# Substitutions in a minibinder against an Asgard Roadblock/LAMTOR2 protein

The target is a Roadblock/LAMTOR2 domain-containing protein from the Asgard group.

Target sequence: MSSRVEQIHEILTKLKAGHDGVEGCLLVTAQGLPIDSAFDSGADEDLISAMTAAISSVSERVTKELGKGKINNISILGDNGYIILLDVASRAVLTVLAKTEANLGLILLLSRKSCAQLSELI

Starting binder sequence: NPTVDATRGSVETVRSLVAGARTLGELDGTMVAHLALVAQLAAAEKQARDEGDKEALRQLADLRAQARGLFQETMRKKNAVVAQ

A model of the two together, with the target as the first chain:
């Protein structure tokens, strides 16, 4: 039987492999500690974690100020792709990097499936 | 090395921000400062690699470890305030 660590890594690896447009993903605790990641080459996990924290922080204030409740996801679309941040059971954040040609709806669906699986393990 | 010295100064600035931050607003601002610091570290590390400056790389690795600890402390403080 796979360890919890191995099961988390398998979920992230399958998410990355589940669509050609997914460039990688990083799972970080609510305390800012990287849990695991899946990228083809060395990603700057400290940079991605800091980006995730800053974006989440501002977005939480916006949703509270405007009365929109708890954030489920944040999607940022740029010319060369997009970044998706998803809440995992209020205990972690999953950050997904994807190419422009990736279908946002499909990536969100795959990512939410991964979040449901991850929530059972963190 | 002027780039390492500047980065060390930025780490100390963030350390001061983390130590003083009490409100959600201050902690949120500190998170934005962490993003800038890690981006600065990444740029400094690239420059040191391009120049083959092993001493600078070693010093920057230490500064990155310090920045990581400060980031985690900021997150712990924010989570504690949110939990109330």
């Amino acid at each position: 039987m796979s360890s919890r660590v191995e099961q988390i890594h398998e979920i992230l690896t399958k998410l990355k492999a589940g669509h050609d447009g997914v460039e990688g993903c990083l799972l970080v605790t609510a305390q800012g500690l990287p849990i695991d990641s899946a990228f083809d080459s060395g990603a700057d996990e400290d940079l991605i974690s800091a980006m995730t924290a800053a974006i989440s922080s501002v977005s939480e204030r916006v949703t509270k100020e405007l009365g929109k409740g708890k954030i489920n996801n944040i999607s940022i679309l740029g010319d060369n792709g997009y970044i998706i941040l998803l809440d995992v059971a209020s205990r972690a954040v999953l950050t997904v990097l994807a190419k422009t040609e990736a279908n946002l709806g499909l990536i969100l669906l795959l990512s939410r499936k991964s979040c449901a699986q991850l929530s059972e393990l963190i | 090395n002027p780039t390492v010295d500047a980065t060390r100064g930025s780490v100390e600035t963030v350390r001061s921000l983390v130590a003083g931050a009490r409100t959600l607003g201050e902690l949120d601002g500190t998170m934005v400062a962490h993003l800038a610091l890690v981006a600065q570290l990444a740029a400094a590390e690239k420059q040191a690699r391009d120049e083959g400056d092993k001493e600078a790389l070693r010093q920057l690795a230490d500064l990155r470890a310090q920045a990581r600890g400060l980031f985690q402390e900021t997150m712990r403080k924010k989570n504690a305030v949110v939990a109330q």

All structures, and all effects of substitutions on binding, are computed rather than measured.

## Arg64His

The first mutant places histidine at binder position 64 in helix 3, where arginine forms salt bridges with target Asp44 and Asp46. Predicted binding is reduced relative to the starting design. The mutant cannot be placed reliably on the target, but histidine, shorter and mostly uncharged, is probably a poor partner for these carboxylates.

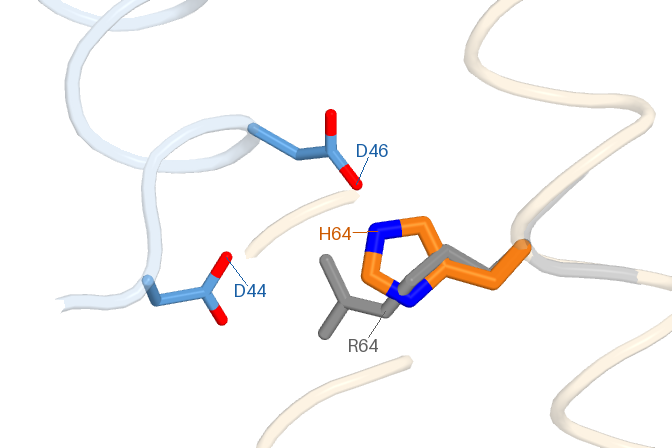
Arg64His laid onto the earlier design's pose, with the old side chain in gray, the new one in orange and target Asp44 and Asp46 in blue. Throughout, dashed lines are the polar contacts of just the one model drawn; the text follows the consensus of the predictions, so the two can differ.

## Val38Ile

Binder Val38, in helix 2, rests against target Asp46 and Leu47. With isoleucine in its place, the design comes out behind in the prediction. Its docking is uncertain, so contacts offer no explanation; the larger β-branched shape may fit awkwardly.

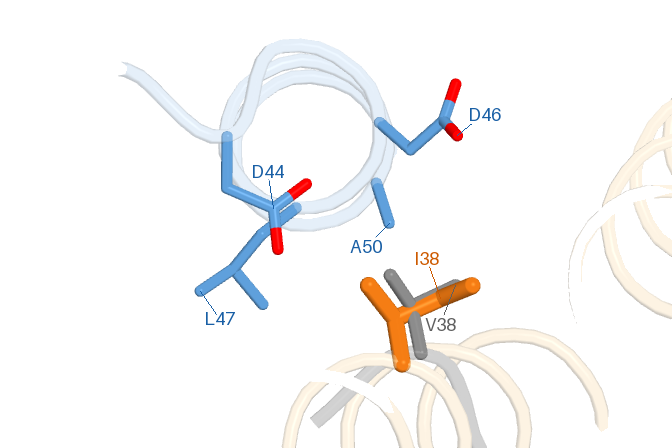
Val38Ile beside target Asp44, Asp46, Leu47 and Ala50.

## Asn79Ile

Isoleucine replaces binder Asn79, a helix 3 residue that hydrogen bonds to the backbone of target Ala30. The substitution reduces predicted binding. No dependable complex emerges, although the inability of isoleucine's side chain to hydrogen bond is a plausible cause.

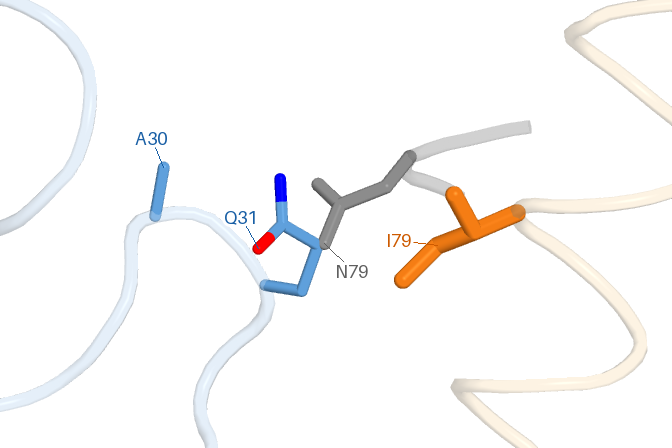
Asn79Ile near target Ala30 and Gln31.

## Arg64Lys

Binder Arg64, the partner of target Asp44 and Asp46, now becomes lysine, which keeps the positive charge. This mutant falls behind the starting design in the prediction, and its binding geometry is unresolved. Charge alone appears insufficient: both lysine and histidine lack arginine's reach and its broad, hydrogen-bonding guanidinium group.

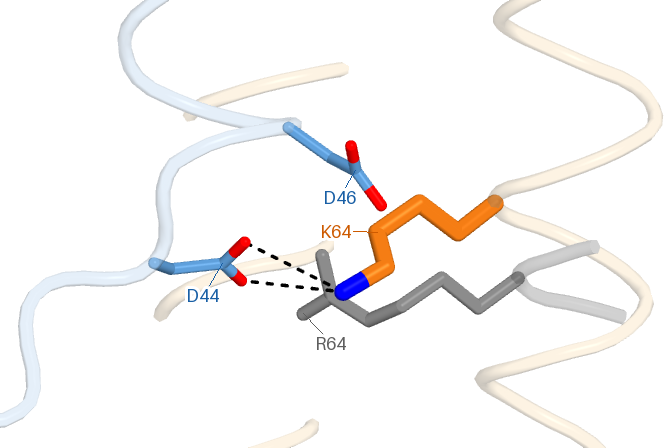
Arg64Lys with target Asp44 and Asp46.

## Val38Phe

Phenylalanine takes the place of binder Val38, which lies against target Asp46 and Leu47. Predicted binding is greatly improved, and this becomes the best design so far. The ring keeps those neighbours and also reaches target Ala50, which binder Leu35 ceases to touch. A broad, flat side chain probably covers this stretch of target helix better than valine or isoleucine can.

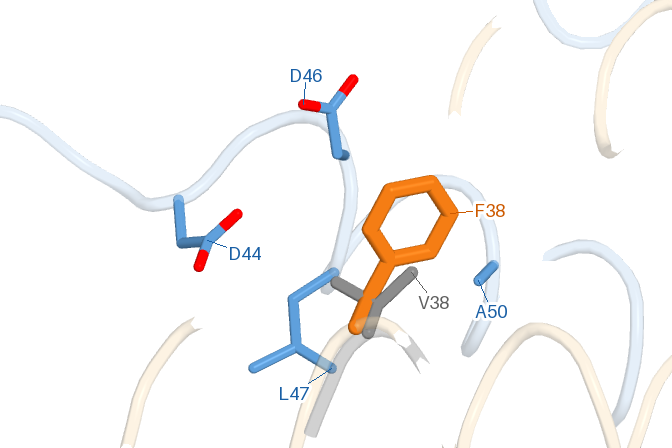
Val38Phe beside target Asp44, Asp46, Leu47 and Ala50.

## Arg68Tyr

In the Phe38 design, binder Arg68 of helix 3 leans on target Asp46 and forms a salt bridge with it. Changing it to tyrosine puts the mutant far behind in the prediction. The new contacts cannot be assigned, but a neutral ring cannot form the salt bridge and may leave Asp46 poorly compensated at the interface.

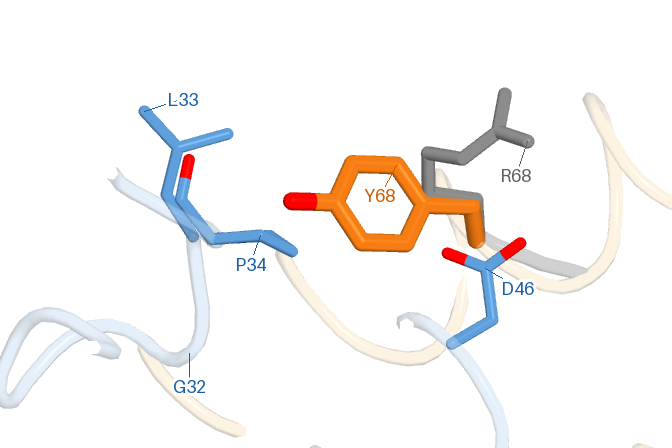
Arg68Tyr laid onto the earlier design's pose, with target Gly32, Leu33, Pro34 and Asp46.

## Phe38Asn

Asparagine replaces binder Phe38, which covers target Asp46, Leu47 and Ala50. A large reduction in predicted binding follows, and the model settles on no trustworthy arrangement. A small polar amide presumably cannot replace the ring's nonpolar surface, and it is costly to remove from water.

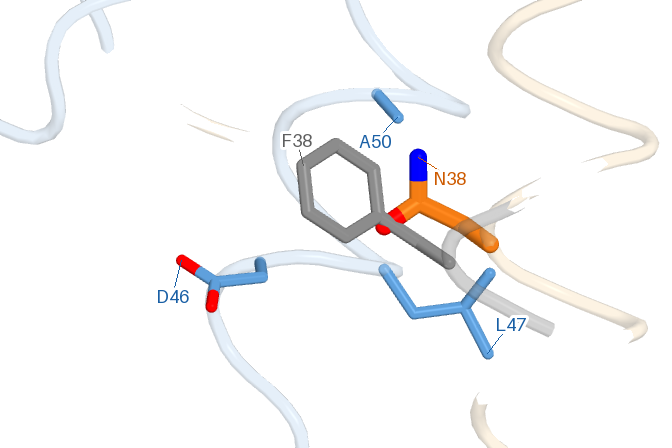
Phe38Asn with target Asp46, Leu47 and Ala50.

## Met75Asp

Binder Met75, in helix 3, lies across target Gln31, Gly32 and Ala53, and here becomes aspartate. Predicted binding is sharply reduced. With no well-defined complex to inspect, the likely reason is that a short, charged side chain gives up methionine's packing and meets a patch with no opposite charge.

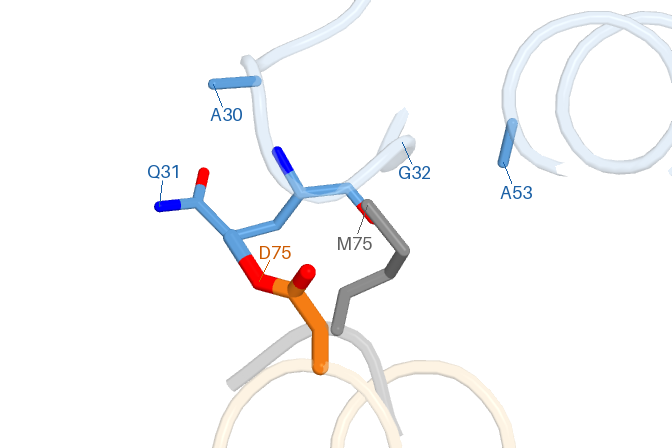
Met75Asp near target Ala30, Gln31, Gly32 and Ala53.

## Ala39Gly

Glycine is substituted for binder Ala39, which only grazes target Leu47 from helix 2. The mutant comes out behind in the prediction. Gly39 makes the same marginal contact, so the interface does not explain the result; glycine's flexibility may instead destabilize the helix.

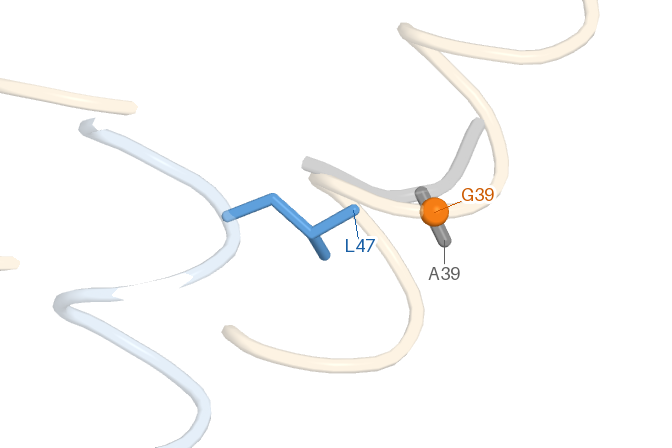
Ala39Gly next to target Leu47.

## Phe38Met

Binder Phe38, in contact with target Asp46, Leu47 and Ala50, is exchanged for methionine. The prediction places this mutant behind the best design so far. Methionine reaches the same residues, which may be why it costs less than asparagine, but its slender, flexible chain probably covers them less effectively than a rigid ring.

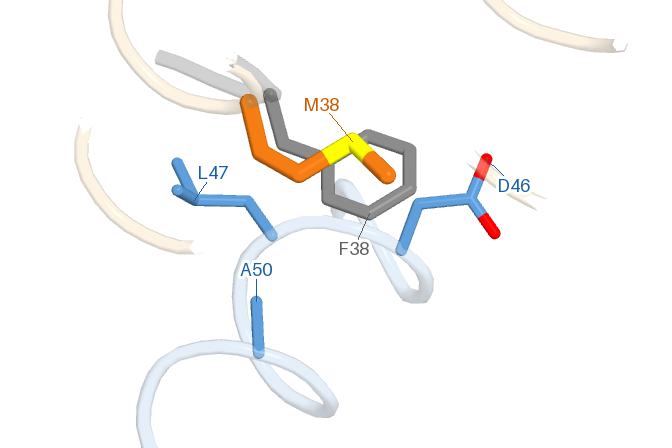
Phe38Met with target Asp46, Leu47 and Ala50.

## Asn79Asp

Aspartate, similar in shape to asparagine, replaces binder Asn79 where it hydrogen bonds to the backbone of target Ala30. Predicted binding is reduced. Asp79 merely brushes target Gln31, and the salt bridge from binder Lys78 to target Glu60 also disappears. Neither aspartate nor isoleucine offers a side-chain hydrogen bond donor, suggesting that this is what the position needs.

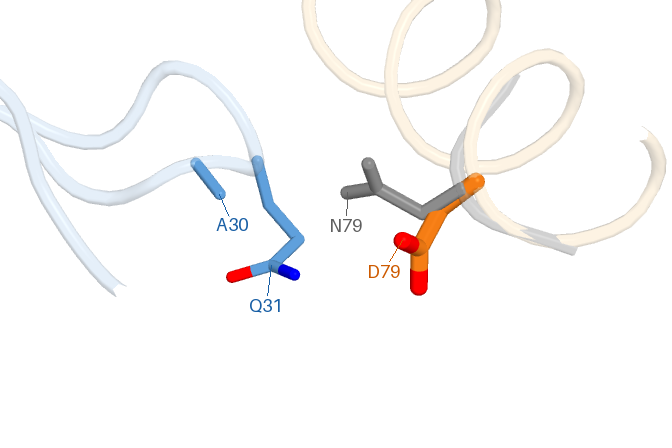
Asn79Asp near target Ala30 and Gln31.

## Leu35Val

Binder Leu35, which in the Phe38 design touches target Met51 from helix 2, is shortened to valine. The mutant comes out ahead in the prediction, and Val35 is carried forward with Phe38. Valine contacts target Ala50 as well as Met51, perhaps because a compact side chain fits more easily beside the ring one helical turn away.

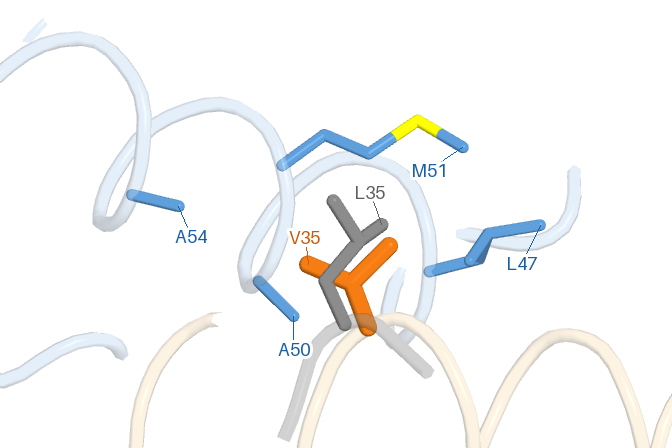
Leu35Val among target Leu47, Ala50, Met51 and Ala54.

## Leu24Glu

Glutamate replaces binder Leu24, a helix 2 residue with no persistent contact with the target. Predicted binding is essentially unchanged, and leucine is retained. Glu24 also finds no lasting partner, which probably accounts for the neutral result. Binder Met31 gains contact with target Ser57, to no evident benefit.

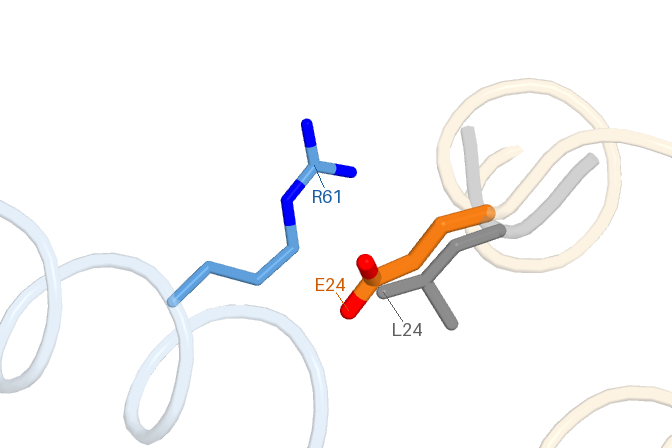
Leu24Glu shown with target Arg61.

## Met31Leu

In helix 2, binder Met31 sits over target Ala53 and Ala54. Substituting leucine improves predicted binding, so Leu31 joins Val35 and Phe38 in the best design so far. Leucine touches the same alanines, while binder Met75 picks up contact with target Gly32. The less flexible leucine may lose less freedom on binding or seat the helices more snugly.

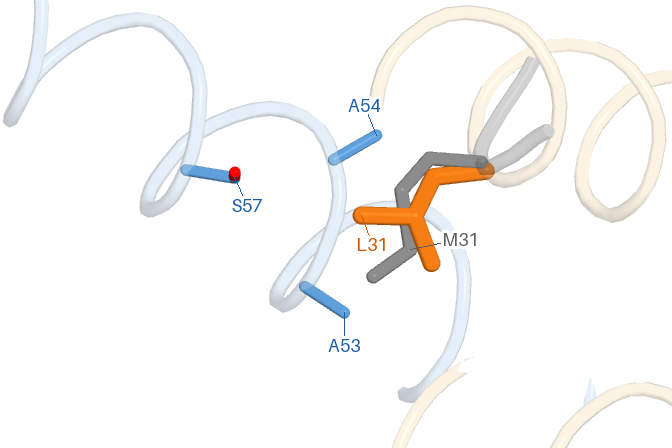
Met31Leu with target Ala53, Ala54 and Ser57.

## Phe71Val

Valine replaces binder Phe71, which extends from helix 3 to target Gly32, Ser49, Ala50 and Ala53. This mutant comes out far behind in the prediction. Val71 reaches only Gly32, and binder Met75 loses its hold on target Gly32 and Ala53. A salt bridge gained between binder Lys78 and target Glu60 does not compensate. The ring appears to fill the space between the target's loop and helix and to support the packing around it.

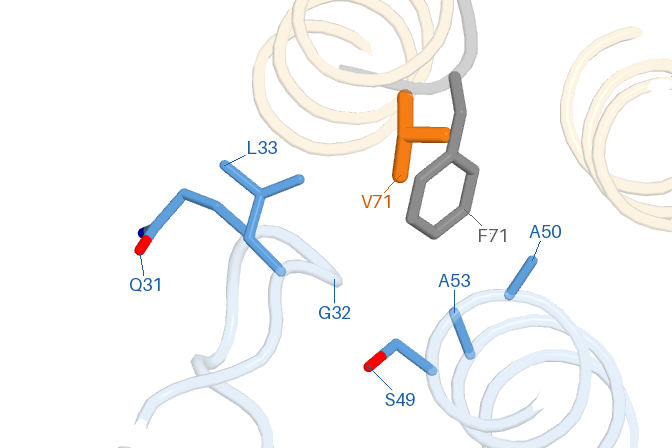
Phe71Val among target Gln31, Gly32, Leu33, Ser49, Ala50 and Ala53.

## Ala39Phe

Binder Ala39, in glancing contact with target Leu47, is enlarged to phenylalanine. Predicted binding is reduced, and alanine stays. The ring presses against target Leu47 and Met51, but binder Met75 loses contact with target Gly32, so the added bulk may shift the binder. Given the glycine result, this position seems to suit a small residue that favors a helix.

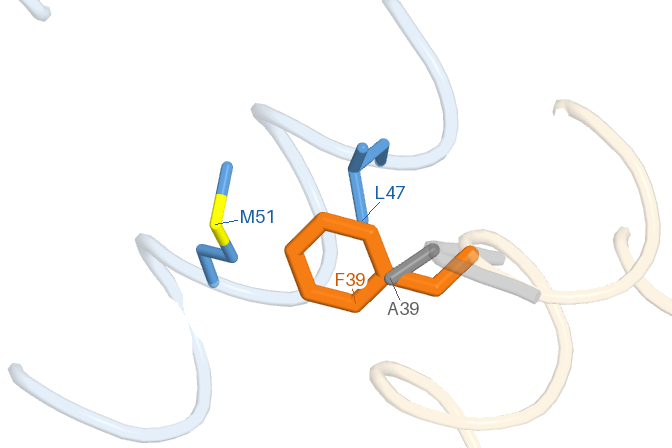
Ala39Phe next to target Leu47 and Met51.

## The design with Met31Leu, Leu35Val and Val38Phe

The best design overall combines Met31Leu, Leu35Val and Val38Phe, all on one face of helix 2. Its predicted binding is greatly improved over that of the starting design, and its interface is modelled with confidence.

Final binder sequence: NPTVDATRGSVETVRSLVAGARTLGELDGTLVAHVALFAQLAAAEKQARDEGDKEALRQLADLRAQARGLFQETMRKKNAVVAQ

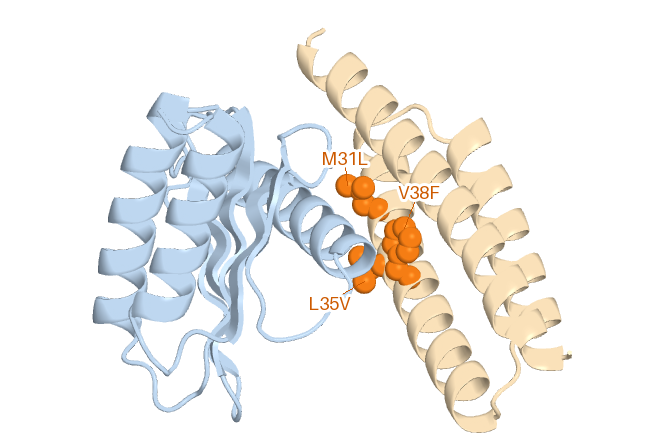
The whole final complex, with the target in pale blue, the binder in pale orange and the side chains introduced by Met31Leu, Leu35Val and Val38Phe as orange spheres.

The predictions favor a binder that covers the target's nonpolar strip of Leu47, Ala50, Met51, Ala53 and Ala54 with hydrophobic side chains of matched size. On binder helix 2, this means an aromatic ring at 38, compact valine at 35, leucine at 31 and alanine at 39. On helix 3, the ring of Phe71 and the long nonpolar chain of Met75 extend the packing to the target loop around Gly32.

Around this core, the predictions favor binder arginines at 64, facing target Asp44 and Asp46, and at 68, facing Asp46, along with asparagine at 79 for the backbone of target Ala30. Binder Asp28 pairs with target Ser57 and Arg61, although no mutant tests its contribution. The changes to avoid are replacing either arginine (even with lysine at 64), giving up the rings at 38 or 71, putting short polar or charged residues into the nonpolar core, removing the hydrogen bond donor at 79, and placing glycine or a bulky ring at 39.